# A nanobody against a VOC domain-containing protein

How do you grip a surface with so few handholds? The site on this VOC domain-containing protein is mostly helical and rich in alanine, whose methyl groups offer only shallow relief. Acidic and polar side chains are scattered among them, so a binder must cover greasy patches while leaving polar groups with partners.

The target sequence is: MLDHVSITVSDIAAAEKFYDAIMHALGIVKVGRRDDWLGYGERSRASYPDRVYISIRKGAKPDDAPGRHWCFKAKWQTQVDAFWDAGIAAGGSDEGAPGLRSYHTSYYAAFLRDPDGNRIEAVCHAAV

The starting binder, a 118-residue nanobody (VHH), is: EVQLQESGGGLVQAGGSLRLSCAASGSTDGIFQSGWYRQAPGKQREVVAVIFSDGVTIYVDSVKGRFTISRDNAKNTVYLQMNSLKPEDTAVYYCNVLKADAYNTSEWGKGTLVTVSS

In silico complex, binder last:
């Protein structure tokens, strides 16, 4: 469905601290950095057309728009726990501690804001 | 299945040092993250530092440069070296371990009290 997504941040150094921490907790590889962006995951190529890539790009501080929300999949519930702990330690803000949500019977999620206030979620759908 | 025992707490004067230990026993294979947390009187428990199984560490800003988390895999023990202690560091310190498995293992120790006097 998605091939790639971009997230705007105002401070790459602060964003790098936060996104390195949460991506490490989720087992997502870091694949690049420059003064104005960070890369996580893998870019699609002709021989690998089904990859997913996330870029963190320097720009103006984003508005608090309700529809801007990025949710990452976790394989295990404890990766959702680690995402939340690591993100808070790395300069993120708590927006909802790890736990089951009412969307369906195995929706286990946690919610953070990055240093600019971007809404970031991690979810695990695996039955316990 | 995993049981944790903290030790090394006590009373220390400001500027002093303590080393906390968290010994894990039982089914310790597959621990991917260990961490130290603290709870001061009247406050919520907060993360202090985490260490991943590959050795990556993350610290909350208030302790960075003063505290060091480390792990001895042969002893199944996680340490928190606390230097330049301040009265604001007074809390009960807890360790936690996480496994990345289908059992969603998350285990907590009973806690060890650290009191920093001025």
């Amino acid at each position: 469905m998605l091939d790639h997504v971009s997230i705007t941040v105002s401070d790459i150094a602060a964003a790098e601290k936060f996104y390195d921490a949460i991506m490490h907790a989720l087992g997502i590889v870091k694949v690049g950095r420059r003064d104005d962006w960070l890369g996580y995951g893998e870019r699609s190529r002709a021989s690998y057309p089904d990859r997913v890539y996330i870029s963190i790009r320097k720009g103006a501080k984003p508005d608090d728009a309700p529809g801007r929300h990025w949710c990452f999949k976790a394989k295990w519930q404890t990766q959702v726990d680690a995402f939340w702990d690591a993100g808070i330690a790395a300069g993120g803000s708590d927006e909802g501690a790890p736990g089951l949500r009412s969307y369906h019977t195995s929706y286990y999620a946690a919610f953070l804001r990055d240093p600019d206030g971007n809404r970031i979620e991690a979810v695990c759908h695996a039955a316990v | 299945e995993v049981q944790l025992q903290e030790s090394g707490g006590g009373l220390v004067q400001a500027g002093g040092s303590l080393r906390l230990s968290c010994a894990a026993s039982g089914s310790t294979d597959g621990i991917f993250q260990s961490g130290w947390y603290r709870q001061a009187p009247g406050k919520q428990r907060e993360v202090v530092a985490v260490i991943f199984s590959d050795g990556v560490t993350i610290y909350v800003d208030s302790v960075k440069g003063r505290f060091t988390i480390s792990r001895d895999n042969a002893k199944n023990t996680v340490y928190l070296q606390m230097n330049s202690l301040k009265p604001e560091d007074t809390a009960v310190y807890y360790c936690n371990v996480l496994k990345a498995d289908a059992y969603n293992t998350s285990e907590w120790g009973k806690g060890t009290l650290v009191t920093v006097s001025s």

Numbering runs sequentially along each chain and follows no antibody scheme. All structures and binding effects here are computed predictions, not measurements. Each step alters the incumbent, the best design so far, and changes always refer to binder residues.

## 1. p.Asn104Asp

Where does the p.Asn104Asp variant land relative to the incumbent, our starting design? Far below it in predicted binding.

Asn104, in CDR3, packs against the target's Gln77 and hydrogen-bonds to both its side chain and its backbone. The variant cannot be placed reliably on the target. Aspartate has the same shape but trades a hydrogen-bond donor for a negative charge, and either difference could matter.

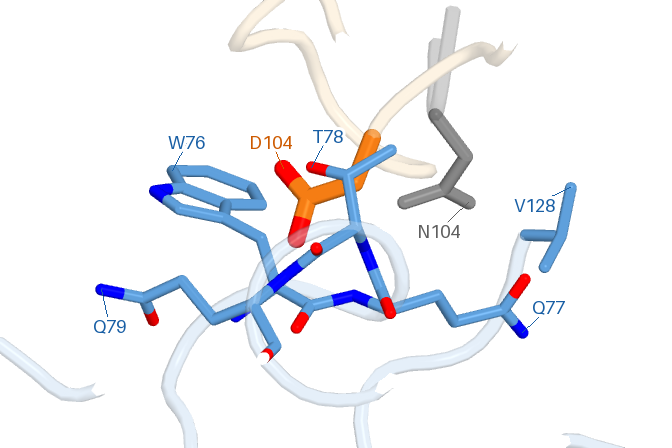
Here p.Asn104Asp is overlaid on the earlier pose, with the old side chain gray, the new one orange and target residues, including Trp76, Gln77 and Thr78, blue. Throughout, dashed lines are the polar contacts of just the one model drawn; some don't hold up in repeat predictions, and the text doesn't count them.

## 2. p.Phe32Thr/p.Leu98Ile

Can you judge whether p.Phe32Thr/p.Leu98Ile makes a better or a worse binder? A far worse one, by prediction.

Phe32 in CDR1 rests on the target's Thr78, Gln79 and Ala82, while Leu98 in CDR3 covers Thr78, Asp81 and Ala82. No dependable complex emerges after the changes. Threonine removes a broad ring and isoleucine moves a branch toward the backbone, but we cannot divide the blame.

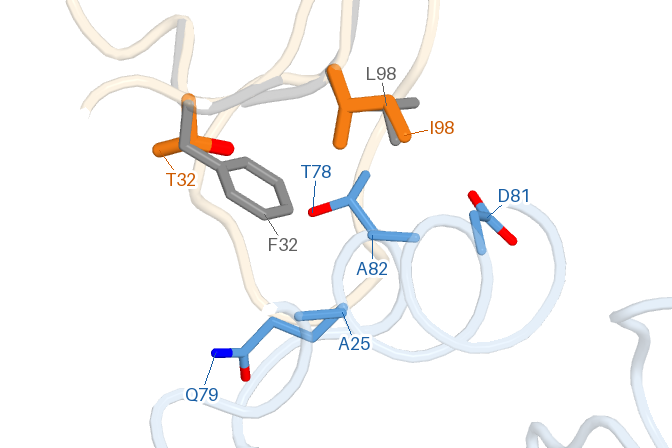
The p.Phe32Thr/p.Leu98Ile variant is overlaid on the earlier pose near target Thr78, Gln79, Asp81 and Ala82.

## 3. p.Asp54Glu

Is the p.Asp54Glu variant predicted to be the better binder? No, it is predicted to be much worse.

Asp54 in CDR2 hydrogen-bonds to the target's His24; with glutamate, the binder's placement becomes uncertain. The charge is unchanged, which suggests that the extra methylene puts the carboxylate in a less suitable position.

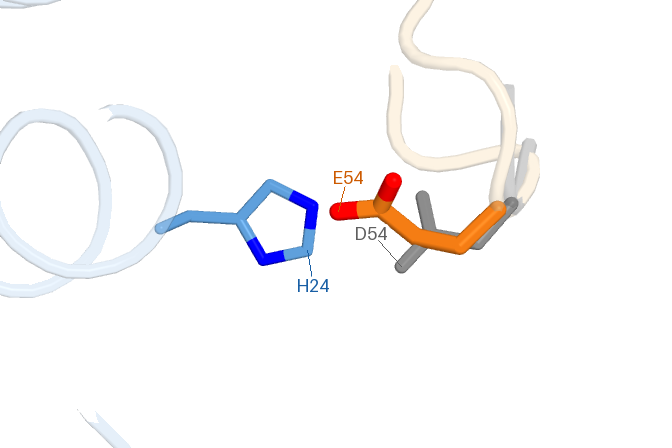
The p.Asp54Glu variant is overlaid on the earlier pose beside target His24.

## 4. p.Phe32Pro

How does p.Phe32Pro stack up against the incumbent? Far behind it in modelled binding.

This time the binder's Phe32 changes alone, and again no trustworthy arrangement appears. Proline, like threonine, is probably too small to span the target's Thr78, Gln79 and Ala82, and it may also distort CDR1.

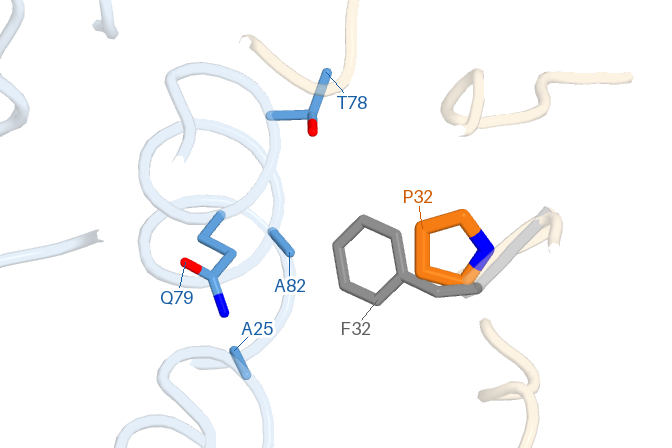
The p.Phe32Pro variant is overlaid on the earlier pose near target Thr78, Gln79 and Ala82.

## 5. p.Val56Thr/p.Asn104Gly

Would p.Val56Thr/p.Asn104Gly bind the target any differently from the incumbent? Yes, it is expected to bind much more weakly.

Val56 in CDR2 leans on the target's His24, and threonine swaps one of its methyls for a hydroxyl. Glycine removes the binder side chain that bonds to the target's Gln77. The resulting complex is poorly defined, and either change could be responsible.

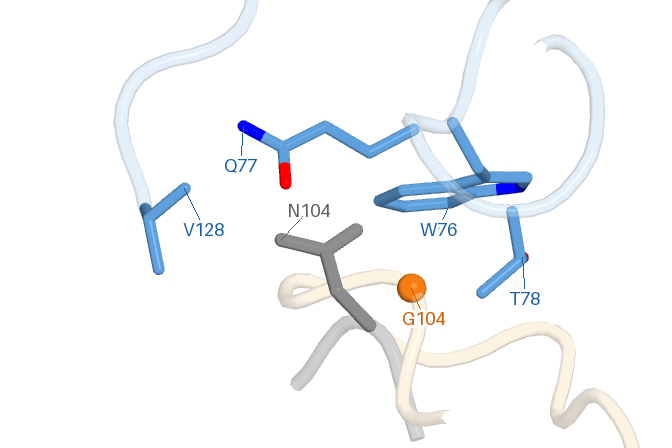
The p.Asn104Gly change from this pair is overlaid on the earlier pose near target Trp76, Gln77 and Thr78.

## 6. p.Ala100Leu/p.Asn104Phe

Is p.Ala100Leu/p.Asn104Phe deleterious to binding? Yes, it is predicted to be severely so.

Ala100 in CDR3 sits against the target's Trp76. Leucine may crowd that spot, while phenylalanine at 104 cannot reproduce the amide's bonds to the target's Gln77. No credible docking remains to tell these effects apart. All the replacements at 104 lack a side-chain donor, a plausible shared weakness in the starting design.

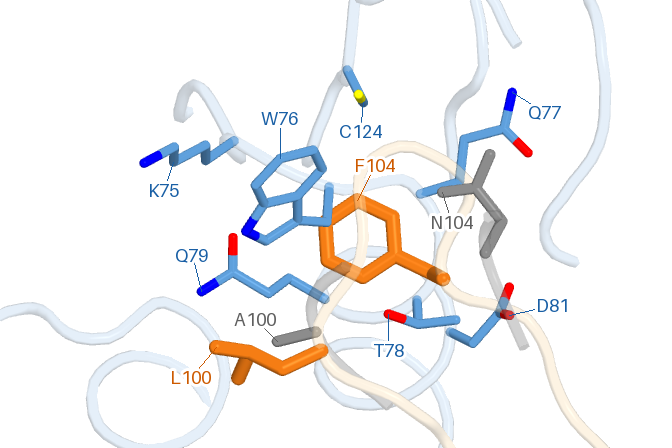
The p.Ala100Leu/p.Asn104Phe variant is overlaid on the earlier pose near target Trp76, Gln77 and Thr78.

## 7. p.Asp101Ser

Where does p.Asp101Ser land relative to the incumbent? Far above it in predicted binding, and it becomes the new incumbent.

Asp101 in CDR3 only grazes the target's Trp76 and Thr78, and serine does the same. Elsewhere, the binder's framework Val60 gains packing on the target's Ala89. The binder's Ala102 leaves Trp76, and its Asn104 gives up the hydrogen bonds to Gln77, so those bonds are evidently dispensable in this variant.

The contacts do not explain so large a gain. Perhaps shedding a charge with no partner lets the loop settle more comfortably.

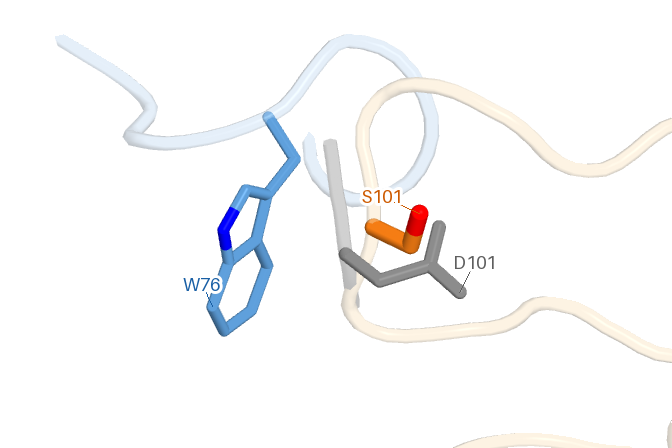
The p.Asp101Ser change is shown beside target Trp76.

## 8. p.Asp54Leu

Does p.Asp54Leu turn the incumbent into a better or a worse binder? A much worse one, the prediction says.

Leucine branches as aspartate does but cannot hydrogen-bond to the target's His24, and the variant finds no reliable position. Glutamate keeps the charge and leucine roughly keeps the shape, yet neither suffices. We can infer that this CDR2 position needs both polarity and short reach.

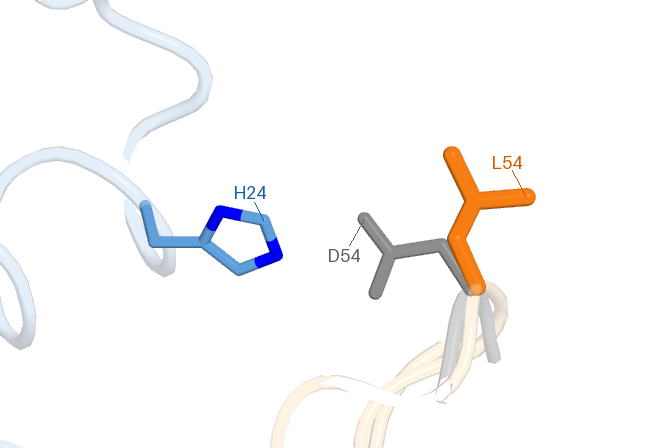
The p.Asp54Leu variant is overlaid on the earlier pose beside target His24.

## 9. p.Leu98Lys

Is the p.Leu98Lys variant predicted to be the better binder? Yes, it is predicted better, and it takes over as incumbent with Ser101 retained.

By now the binder's Leu98 packs on the target's Asp81 and Ala82. Lysine preserves that packing and adds a salt bridge to the target's Asp85. Its hydrocarbon stem can do leucine's job while its charged tip answers an acidic helix face, the likely source of the gain.

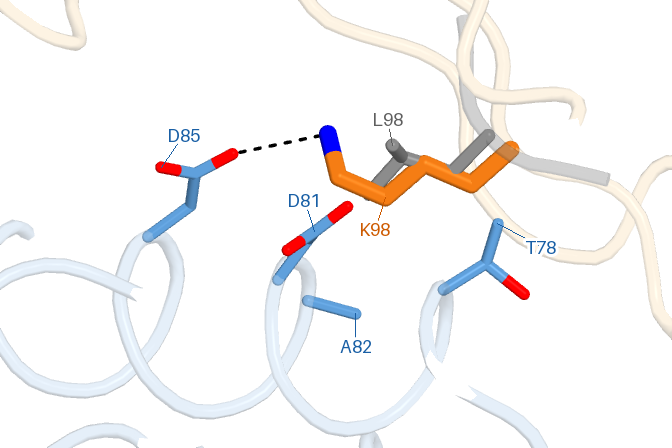
The p.Leu98Lys change is shown with target Thr78, Asp81, Ala82 and Asp85.

## 10. p.Phe52Leu/p.Val56His

How does p.Phe52Leu/p.Val56His stack up against the incumbent? Well behind it, with a large predicted loss.

In CDR2, Phe52 lies on the target's His24 and Ala25, and Val56 also touches His24. One change removes an aromatic ring, and the other brings in a larger, more polar side chain. The binding geometry becomes doubtful, though we cannot assign that to either alone.

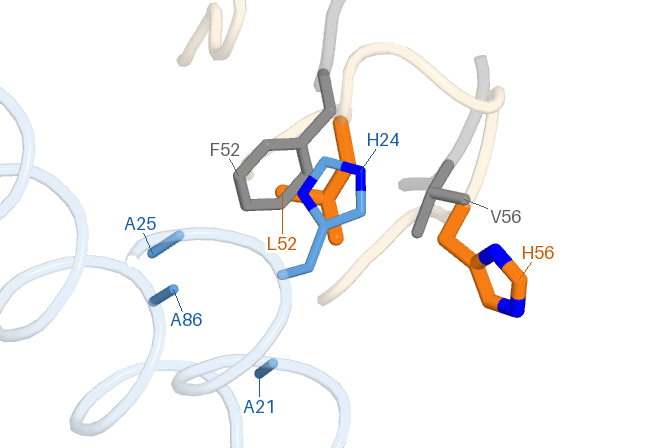
The p.Phe52Leu/p.Val56His changes are shown near target Ala21, His24 and Ala25.

## 11. p.Phe52Ile

Would p.Phe52Ile leave the binder holding the target any differently? Yes, far more weakly according to the prediction.

The binder's Val56 is intact here, yet no convincing complex forms in the model. Isoleucine is hydrophobic, so greasiness alone seems insufficient. The flat face of phenylalanine probably suits the target's His24 and Ala25 better than a branched chain does.

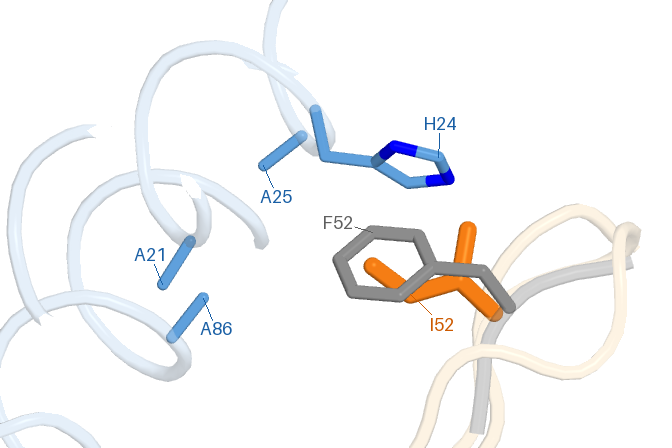
The p.Phe52Ile change is shown near target Ala21, His24 and Ala25.

## 12. p.Tyr59Thr

Is p.Tyr59Thr deleterious to binding? No, it is predicted to be about neutral, and the incumbent keeps its tyrosine.

Tyr59 in CDR2 merely brushes the target's Ala89, as does threonine. Losing this ring presumably costs little because it covers so little of the target.

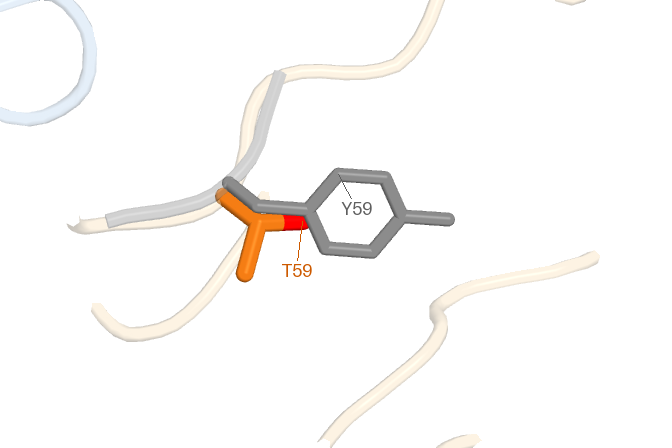
The p.Tyr59Thr change is shown, with no target residue near enough to be drawn.

## 13. p.Phe52Ser

Where does p.Phe52Ser land relative to the incumbent? Far below it in computed binding.

Serine is small and polar, and the binder's location is again unresolved. It would presumably leave bare the surface of the target's His24 and Ala25 that the binder's Phe52 covers.

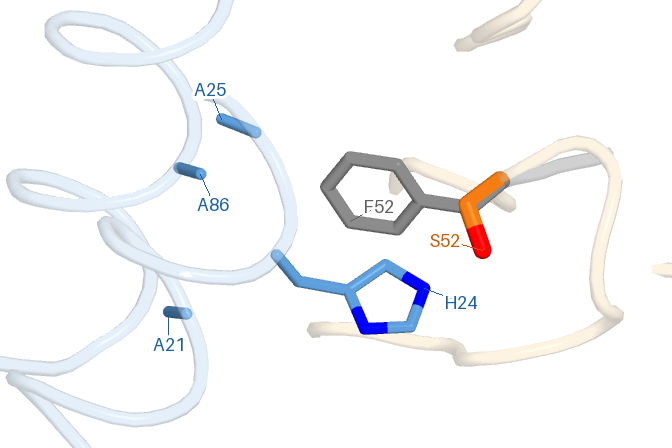
The p.Phe52Ser variant is overlaid on the earlier pose near target Ala21, His24 and Ala25.

## 14. p.Gln33Leu/p.Ser101Gln

Can you tell whether p.Gln33Leu/p.Ser101Gln makes a better or a worse binder? A better one, by prediction, and both changes join Lys98 in the incumbent.

At CDR1 position 33, leucine packs on the target's Ala82 as glutamine does, but offers the methyl group a wholly nonpolar neighbor. In CDR3, Gln101 lies against the target's Trp76, which serine scarcely reaches. The binder's Tyr103 also gains packing on the target's Val128, while its Ile58 loses contact with Ala86. Either change might help, and neither is tested alone.

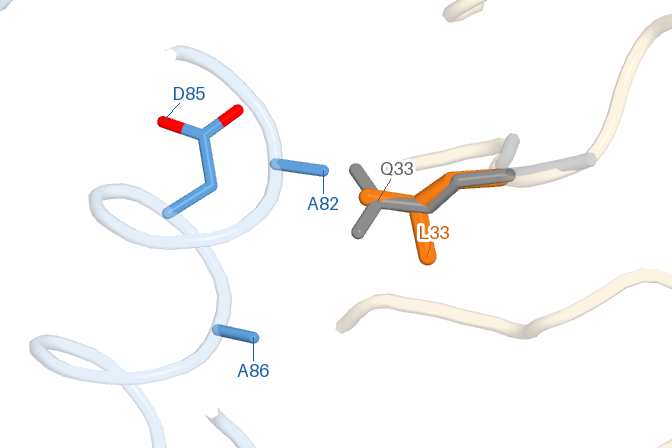
The p.Gln33Leu change from this pair is shown with target Ala82, Asp85 and Ala86.

## 15. p.Phe52Arg

Is the p.Phe52Arg variant predicted to be the better binder? No, it is predicted far worse.

Arginine has a flat end, but it is charged and sits on a flexible chain. The packing of the binder's Phe52 on the target's His24 and Ala25 gives way to an uncertain complex. Every replacement tried here lacks an aromatic ring, which suggests that the ring is what this patch needs.

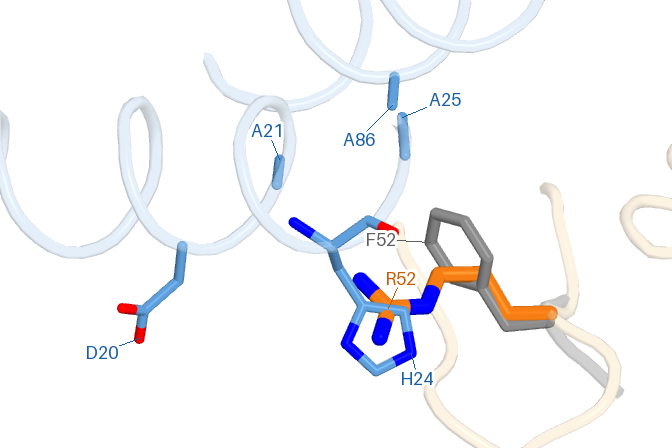
The p.Phe52Arg variant is overlaid on the earlier pose near target Asp20, Ala21, His24 and Ala25.

## What this target wants

The best design overall comes from step 14 and differs from the start by p.Gln33Leu/p.Leu98Lys/p.Asp101Gln. It is predicted to bind far better, with a well-defined interface.

Its sequence is: EVQLQESGGGLVQAGGSLRLSCAASGSTDGIFLSGWYRQAPGKQREVVAVIFSDGVTIYVDSVKGRFTISRDNAKNTVYLQMNSLKPEDTAVYYCNVKKAQAYNTSEWGKGTLVTVSS

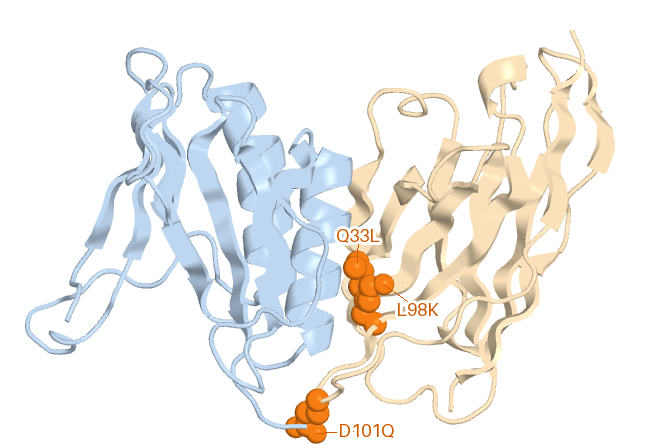
The whole final complex is shown with the target pale blue, the binder pale orange and side chains that differ from the start as orange spheres.

The predictions favor aromatic rings at two binder positions: Phe32 over the target's Thr78, Gln79 and Ala82, and Phe52 over His24 and Ala25. Beside His24 they favor the binder's short, acidic Asp54. At binder position 98 they favor lysine, which packs along the helix and pairs with the target's Asp85. At 101 they prefer a neutral side chain near the target's Trp76, with glutamine there and leucine at 33 supported only as a pair.

Other modelled contacts are never tested singly. The binder's framework Val47 and Val60, with CDR2 Ile58, cover the patch around the target's Ala89, and its Tyr37 hydrogen-bonds to Asp85. The CDR3 backbone bonds to the target's Thr78, and the binder's Thr105 to Asp81.

The predictions argue against losing either ring, lengthening Asp54 or making it nonpolar, and placing aspartate at binder position 101 or 104. The warning about 104 comes from the starting design only, since Asn104 makes no notable contact in the final complex.